The starting design is an antibody Fv set against an FHA domain-containing protein from Actinoplanes, with both its heavy and light chains at the interface.

Target: MNDQFRSPGGAPTTRPNPGATLRPIGTGESFELVVNEPLKLGRGSDNPKISRMLSPFTDVGREHALVILDNSGCVVVTDLDAANGTWVGGERMTSRSSRTVRLPAKLRLGKECFLTLVENPVGPVTDAS

Starting design: VH: EVQLQESGPSLVKPSQTLSLTCSVTGDSIRYDAWSWIRKFPGNKLEYMGYIAYLGRAYYHPSLKSRISITRDTSKNQYYLQLNSVTTEDTATYYCARFGGAYWGQGTSVTVSS VL: DIVLTQSPATLSVTPGDSVSLSCRASQSIKERLHWYQQKSHESPRLLIKYTDSSLSGIPSRFSGSGSGTDFTLSINSVETEDFGMYFCQQSRYLPRTFGGGTKLEIK

This is the structural model for those sequences.
Amino acid sequence: MNDQFRSPGGAPTTRPNPGATLRPIGTGESFELVVNEPLKLGRGSDNPKISRMLSPFTDVGREHALVILDNSGCVVVTDLDAANGTWVGGERMTSRSSRTVRLPAKLRLGKECFLTLVENPVGPVTDAS
Amino acid sequence: EVQLQESGPSLVKPSQTLSLTCSVTGDSIRYDAWSWIRKFPGNKLEYMGYIAYLGRAYYHPSLKSRISITRDTSKNQYYLQLNSVTTEDTATYYCARFGGAYWGQGTSVTVSS
Amino acid sequence: DIVLTQSPATLSVTPGDSVSLSCRASQSIKERLHWYQQKSHESPRLLIKYTDSSLSGIPSRFSGSGSGTDFTLSINSVETEDFGMYFCQQSRYLPRTFGGGTKLEIK
């Protein structure tokens, strides 16, 4: 499947791809997801925005969970065998399992790291819509 | 410590298939995404594509008719195949972990008769 | 494709000078601009992600700024080890693209 690389020339069509934002509760920080771009959540992430955002949460693993926004606007959440668990909507995920969630969604990494996934506000499908 | 190492031929004839291997140590390739990037003579960089979680690959549109990125999680390796090469495919090829923080040393490939 | 235009193409400086390298995008890429250093015969080294977020182990003399279409990598008090190529890269739109590079060289 090679649909991530769309028309050359940069600008999307009048209907942009789905977008989503990851927000830790209580911090004011956020991180925007891009469709088909995997994002590893953990204190040891080589994404410096993510590792900084999660560094206060010592019960979050170095490689805790993986999220990817799909073309339908859902997010696939995968637990990476995190010692203190990955929780979706209050239910603990089986180790190394994946779960597709519709937005908005609530995640918890470990005991105290609460995150929300929300759909980005998008402009109208056209200027008039 | 995550380490990546490219291997494969340094010389390929036009119209043939370029096949490269990236061997990864210090991390499992299963739960991340892994890229191929090339640098042409003249210092131009091109992001060729990547293979992501669950084995789905994503390609640069200009390459999608002739590129394949695959993986073998049991060997902790992932691969580049580029079909029907021309002299314009002469470049240094890098494997890299998707986030951009870990790169192989690069392998120089010349396409020439 | 998003075109990233880096300027100047070459920047000649004396160690100790402070410099700024420019990267301009053909349309807004928000904050999704990243900076790499590449020295001769080495692989690219990621310095800054998302405009201004330094990776672990990157000297504090490197900093990034900008938004939208105009981005800057600043090197405060250049050291001899800093000479080489610098590339910007965007990840807002597919395909991901790189700038043409700026060569930082000794005056």

All the structures and binding effects described here are computed rather than measured. Residues are numbered sequentially along each chain, not by an antibody scheme.

The antibody gathers around a target loop that includes Val34 to Pro38. Light Arg32 and Arg96 form salt bridges with target Glu37, while heavy CDR-H2 meets target Asn36 and reaches across to the neighbouring strands. Heavy Asp32 pairs with target Lys40, heavy Arg97 pairs with target Asp46, and light CDR-L2 covers the helical residues Pro48 and Lys49. This design is the first baseline.

The first variant carries light Leu94Lys, at a CDR-L3 position where leucine has no consistent contact with the target. The edit is predicted to improve binding and joins the baseline. The pose shifts, and the lysine lies against target Val35, hydrogen bonds to its backbone and forms a salt bridge with Glu37. A long, positively charged side chain probably reaches polar partners that leucine cannot use.

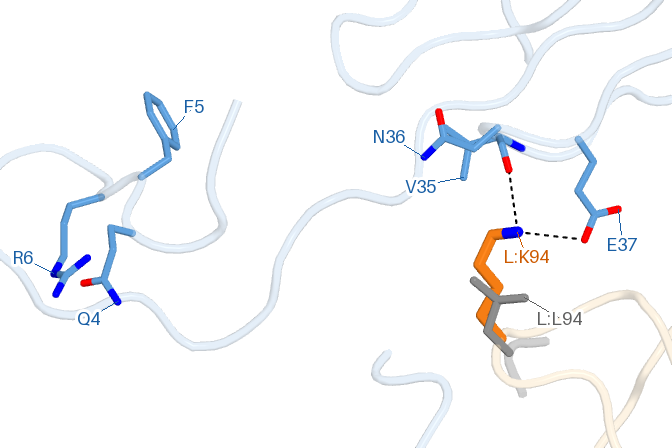
Light Leu94Lys near target Val35, Asn36 and Glu37, with the old side chain in gray, the new one in orange and target residues in blue. These views use one predicted model apiece and draw its polar contacts as dashes; the text follows the consensus of the predictions, so the two can differ.

Heavy Asp32Trp replaces the CDR-H1 aspartate that rests against target Lys40 and pairs with its charge. Predicted affinity hardly moves, and the baseline stays. Tryptophan spreads over target Pro38, Leu39, Lys40 and Leu66, so added nonpolar contact may make up for the lost salt bridge.

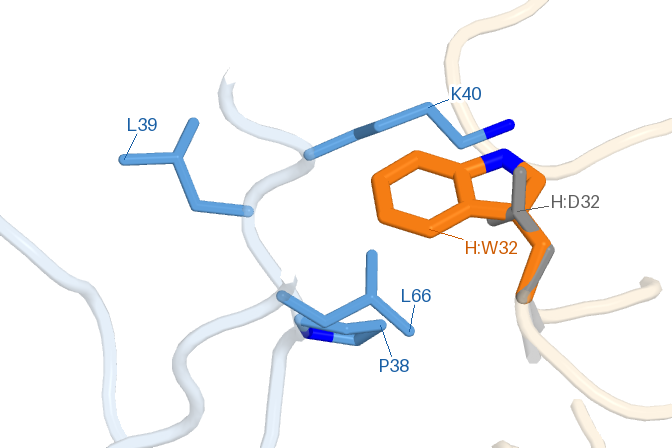
Heavy Asp32Trp with target Pro38, Leu39, Lys40 and Leu66.

In CDR-H2, heavy Tyr50 sits against target Asn36 and hydrogen bonds to its backbone. With heavy Tyr50Arg, predicted affinity decreases sharply, and the edit is dropped. Arginine keeps the hydrogen bond, but in a shifted pose it leans on target Ser129 instead of Asn36. Salt bridges appear from heavy Asp27 to target Lys40 and from light Arg32 to target Glu37, while light Lys94 loses its bond to target Val35. The ring seems to seat this loop in a way that a flexible, charged side chain does not.

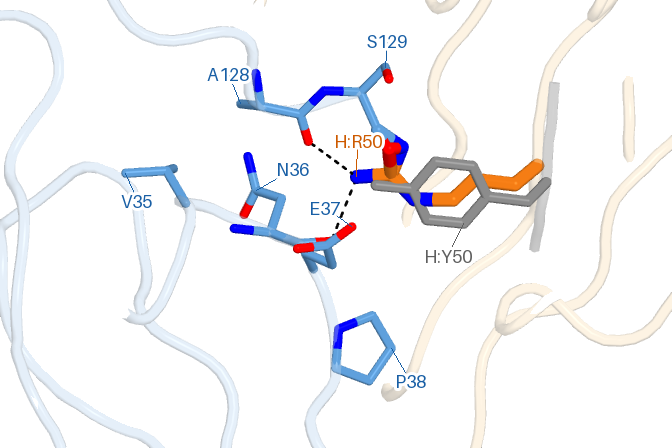
Heavy Tyr50Arg with target Val35 to Pro38, Ala128 and Ser129.

Heavy Tyr50Lys removes the same ring from target Asn36. This variant comes out far behind in the prediction and is discarded. No reliable pose emerges, so there are no contacts to interpret, but both results suggest that a cation is a poor substitute for this tyrosine.

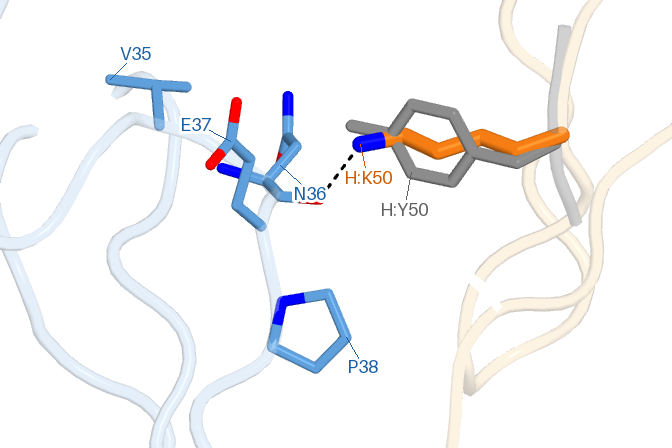
Heavy Tyr50Lys with target Val35, Asn36, Glu37 and Pro38.

Heavy Asp32Thr puts a small, uncharged residue in place of the partner of target Lys40. The edit is predicted to be neutral, and aspartate stays. Threonine still touches Lys40 without a salt bridge or tryptophan's wider coverage, which suggests that the charge pair contributes little.

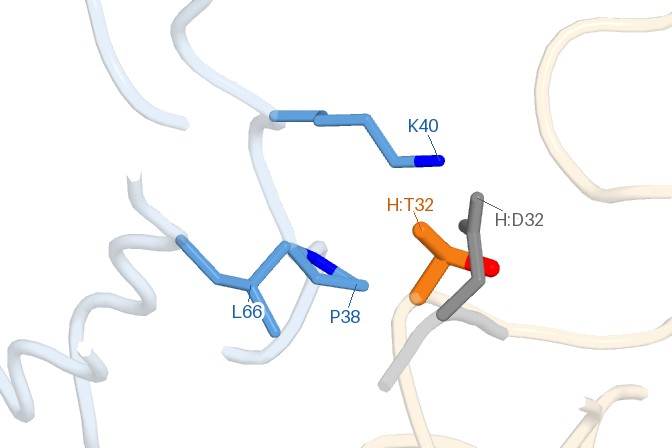
Heavy Asp32Thr with target Pro38, Lys40 and Leu66.

Light Arg32Lys alters a CDR-L1 residue that hydrogen bonds to the backbone of target Glu32 and lies against Val34. It is predicted to impair binding severely and is not kept. Lysine preserves the charge and both interactions, and also packs against Glu32, so the contacts do not account for the loss.

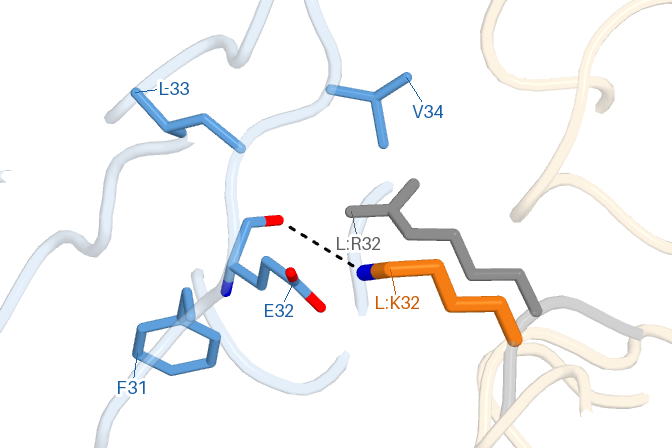
Light Arg32Lys with target Phe31, Glu32, Leu33 and Val34.

Heavy Asp32Glu lengthens the acid paired with target Lys40 by a methylene. Predicted affinity is essentially unchanged, as is the baseline. Glutamate keeps the packing and the salt bridge but comes close to the like charge of target Asp46, so its extra reach appears to offer nothing.

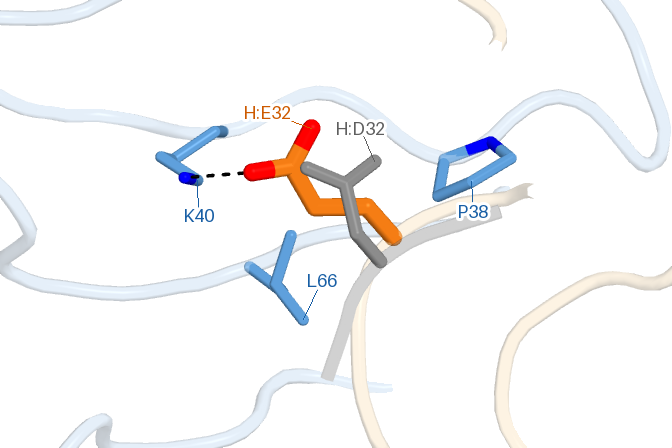
Heavy Asp32Glu with target Pro38, Lys40 and Leu66.

Light Gln27His changes a CDR-L1 residue that only grazes Asp127 near the target's C-terminus. The variant comes out level in the prediction and is set aside. Histidine finds no lasting contact, as fits a position on the fringe of the site.

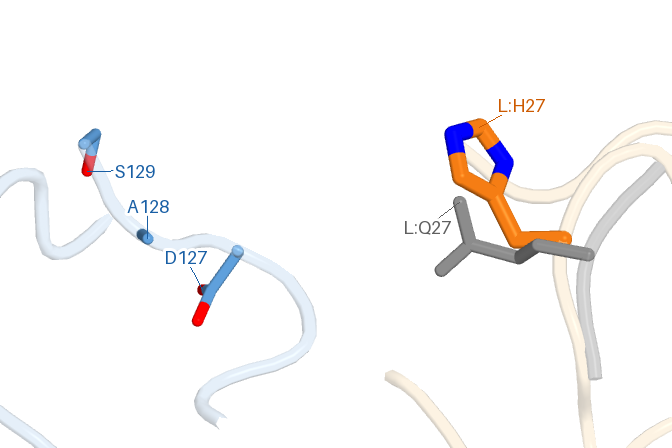
Light Gln27His with target Asp127, Ala128 and Ser129.

Light Arg32His returns to the arginine that holds the target's Glu32 backbone and touches Val34. This edit is predicted to be neutral, so arginine remains. Histidine hydrogen bonds to Glu32 and packs against it, leaving Val34, while heavy Asp32 loses its packing on target Lys40. Since histidine is tolerated and lysine is not, a flat hydrogen-bonding group may matter more here than positive charge.

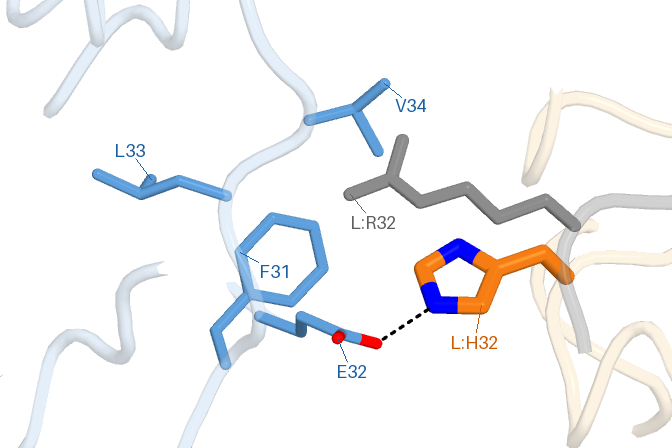
Light Arg32His with target Phe31, Glu32, Leu33 and Val34.

Heavy Tyr53His shrinks a CDR-H2 ring that lies on the target's strands, against Leu66 and Thr78, with a hydrogen bond to Ser98. Predicted affinity increases, and the variant becomes the baseline. Histidine keeps only the Leu66 contact, so the gain is not evident from the contacts. Possibly the smaller ring fits this surface more comfortably.

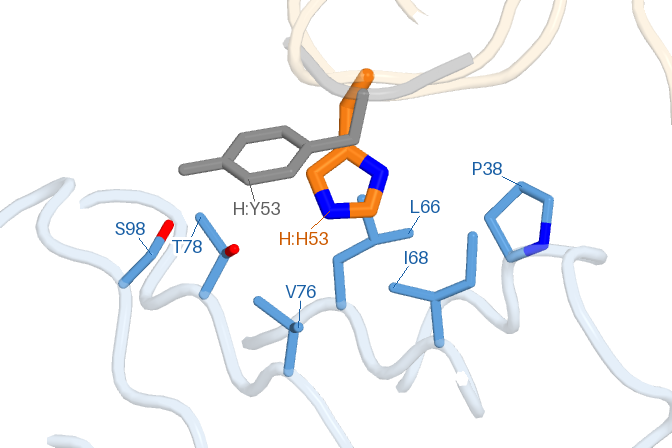
Heavy Tyr53His with target Pro38, Leu66, Ile68, Val76, Thr78 and Ser98.

Heavy Tyr58Ile exchanges another CDR-H2 ring, which rests on target Asn36, for a branched aliphatic group. The prediction shows no real difference, and the edit is not adopted. Isoleucine maintains the contact, although light Lys94 loses some packing against target Glu37. An aromatic ring seems unnecessary here.

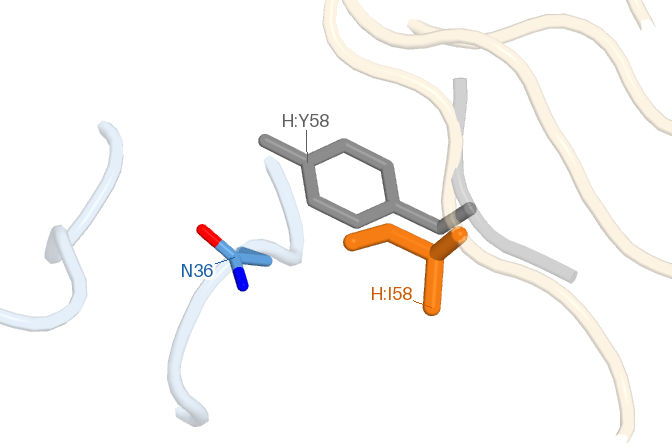
Heavy Tyr58Ile with target Asn36.

In CDR-L2, light Ser54Val replaces a serine that just brushes target Pro48. It is predicted to neither help nor hurt, and serine stays. Valine makes no persistent contact, so its hydrophobic surface probably goes unused.

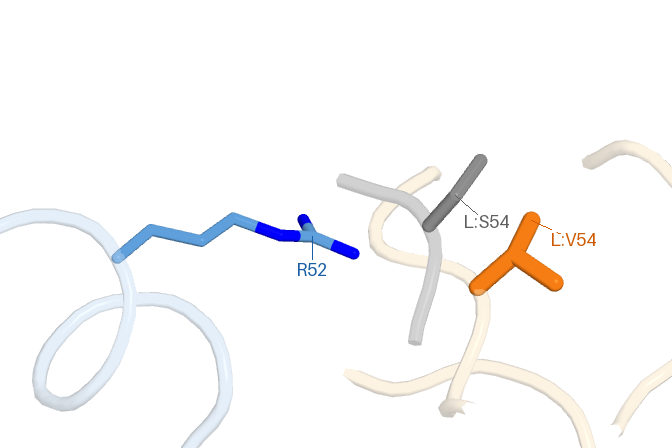
Light Ser54Val with target Arg52.

Heavy Tyr58Gly takes away the side chain on target Asn36 altogether. The edit is predicted to be strongly deleterious and is dropped. Glycine leaves Asn36 and has only a glancing contact with target Asp3. The pose shifts, bringing heavy Ala52 onto target Pro38 and taking heavy Tyr31 off target Arg96. Given that isoleucine is tolerated, the position likely needs bulk, although glycine's flexibility may also unsettle the loop.

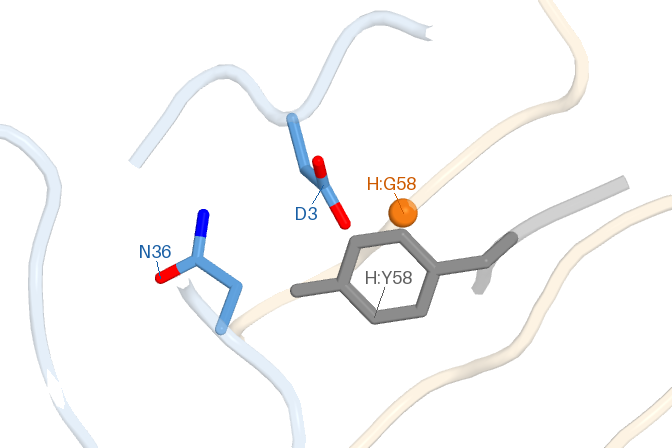
Heavy Tyr58Gly with target Asp3 and Asn36.

Light Tyr50Phe removes the hydroxyl from a CDR-L2 ring that contacts target Phe31, Asn47 and Lys49 and hydrogen bonds to Asn47. Predicted binding holds steady, and the baseline keeps tyrosine. Phenylalanine retains the packing without the hydrogen bond, and light Lys94 again loses packing on target Glu37. The ring presumably does most of the work.

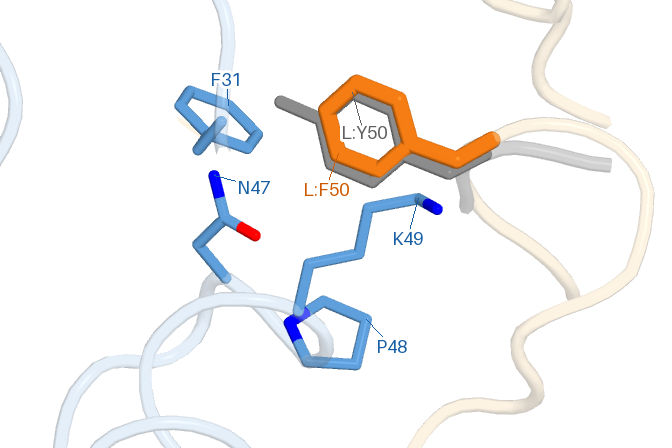
Light Tyr50Phe with target Phe31, Asn47, Pro48 and Lys49.

Heavy Gly99Ser adds a side chain at a CDR-H3 position with no regular target contact. The variant comes out ahead in the prediction and is carried forward. Serine sits against target Asp46 and hydrogen bonds to it. Elsewhere, heavy Tyr31 gains a backbone hydrogen bond with target Lys40 and heavy Ala52 meets target Pro38, while light Lys94 gives up packing on target Glu37. A small hydroxyl suits a nearby carboxylate and may help settle the heavy chain around it.

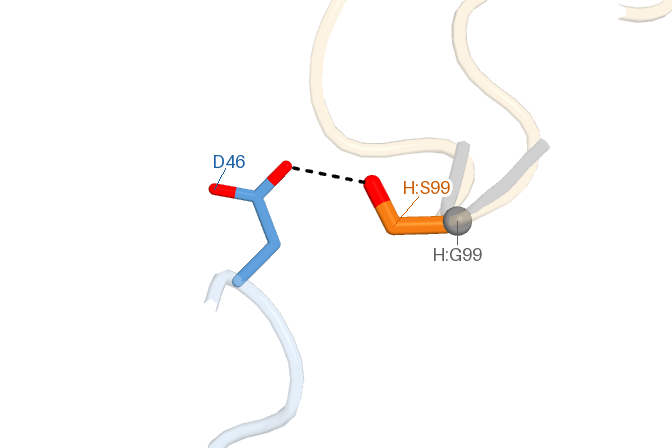
Heavy Gly99Ser with target Asp46.

The best design overall combines light Leu94Lys, heavy Tyr53His and heavy Gly99Ser. It comes out far ahead of the start in the prediction, with a confidently modelled interface in which heavy His53 lies against target Pro38, Leu66 and Ile68.

Final design: VH: EVQLQESGPSLVKPSQTLSLTCSVTGDSIRYDAWSWIRKFPGNKLEYMGYIAHLGRAYYHPSLKSRISITRDTSKNQYYLQLNSVTTEDTATYYCARFSGAYWGQGTSVTVSS VL: DIVLTQSPATLSVTPGDSVSLSCRASQSIKERLHWYQQKSHESPRLLIKYTDSSLSGIPSRFSGSGSGTDFTLSINSVETEDFGMYFCQQSRYKPRTFGGGTKLEIK

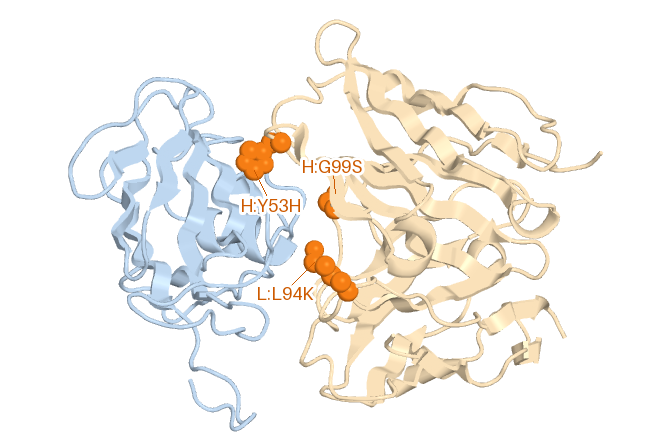
The whole final complex, with the target in pale blue, the binder in pale orange and the side chains that differ from the start as orange spheres.

For this target, the predictions favor polar partners for its acidic residues: lysine at light 94 for Glu37 and the Val35 backbone, and serine at heavy 99 for Asp46. Light Arg96 and heavy Arg97 also pair with these acids, though neither is tested. Over target Leu66, histidine is preferred to tyrosine at heavy 53. Around target Asn36, the predictions favor keeping heavy Tyr50 and a bulky residue, tyrosine or isoleucine, at heavy 58. Light 32 takes arginine or histidine against target Glu32, and light 50 takes tyrosine or phenylalanine. Heavy 32 accepts varied side chains, and the edits at peripheral light 27 and 54 make little difference. The choices to avoid, on these predictions, are arginine or lysine at heavy 50, glycine at heavy 58 and lysine at light 32.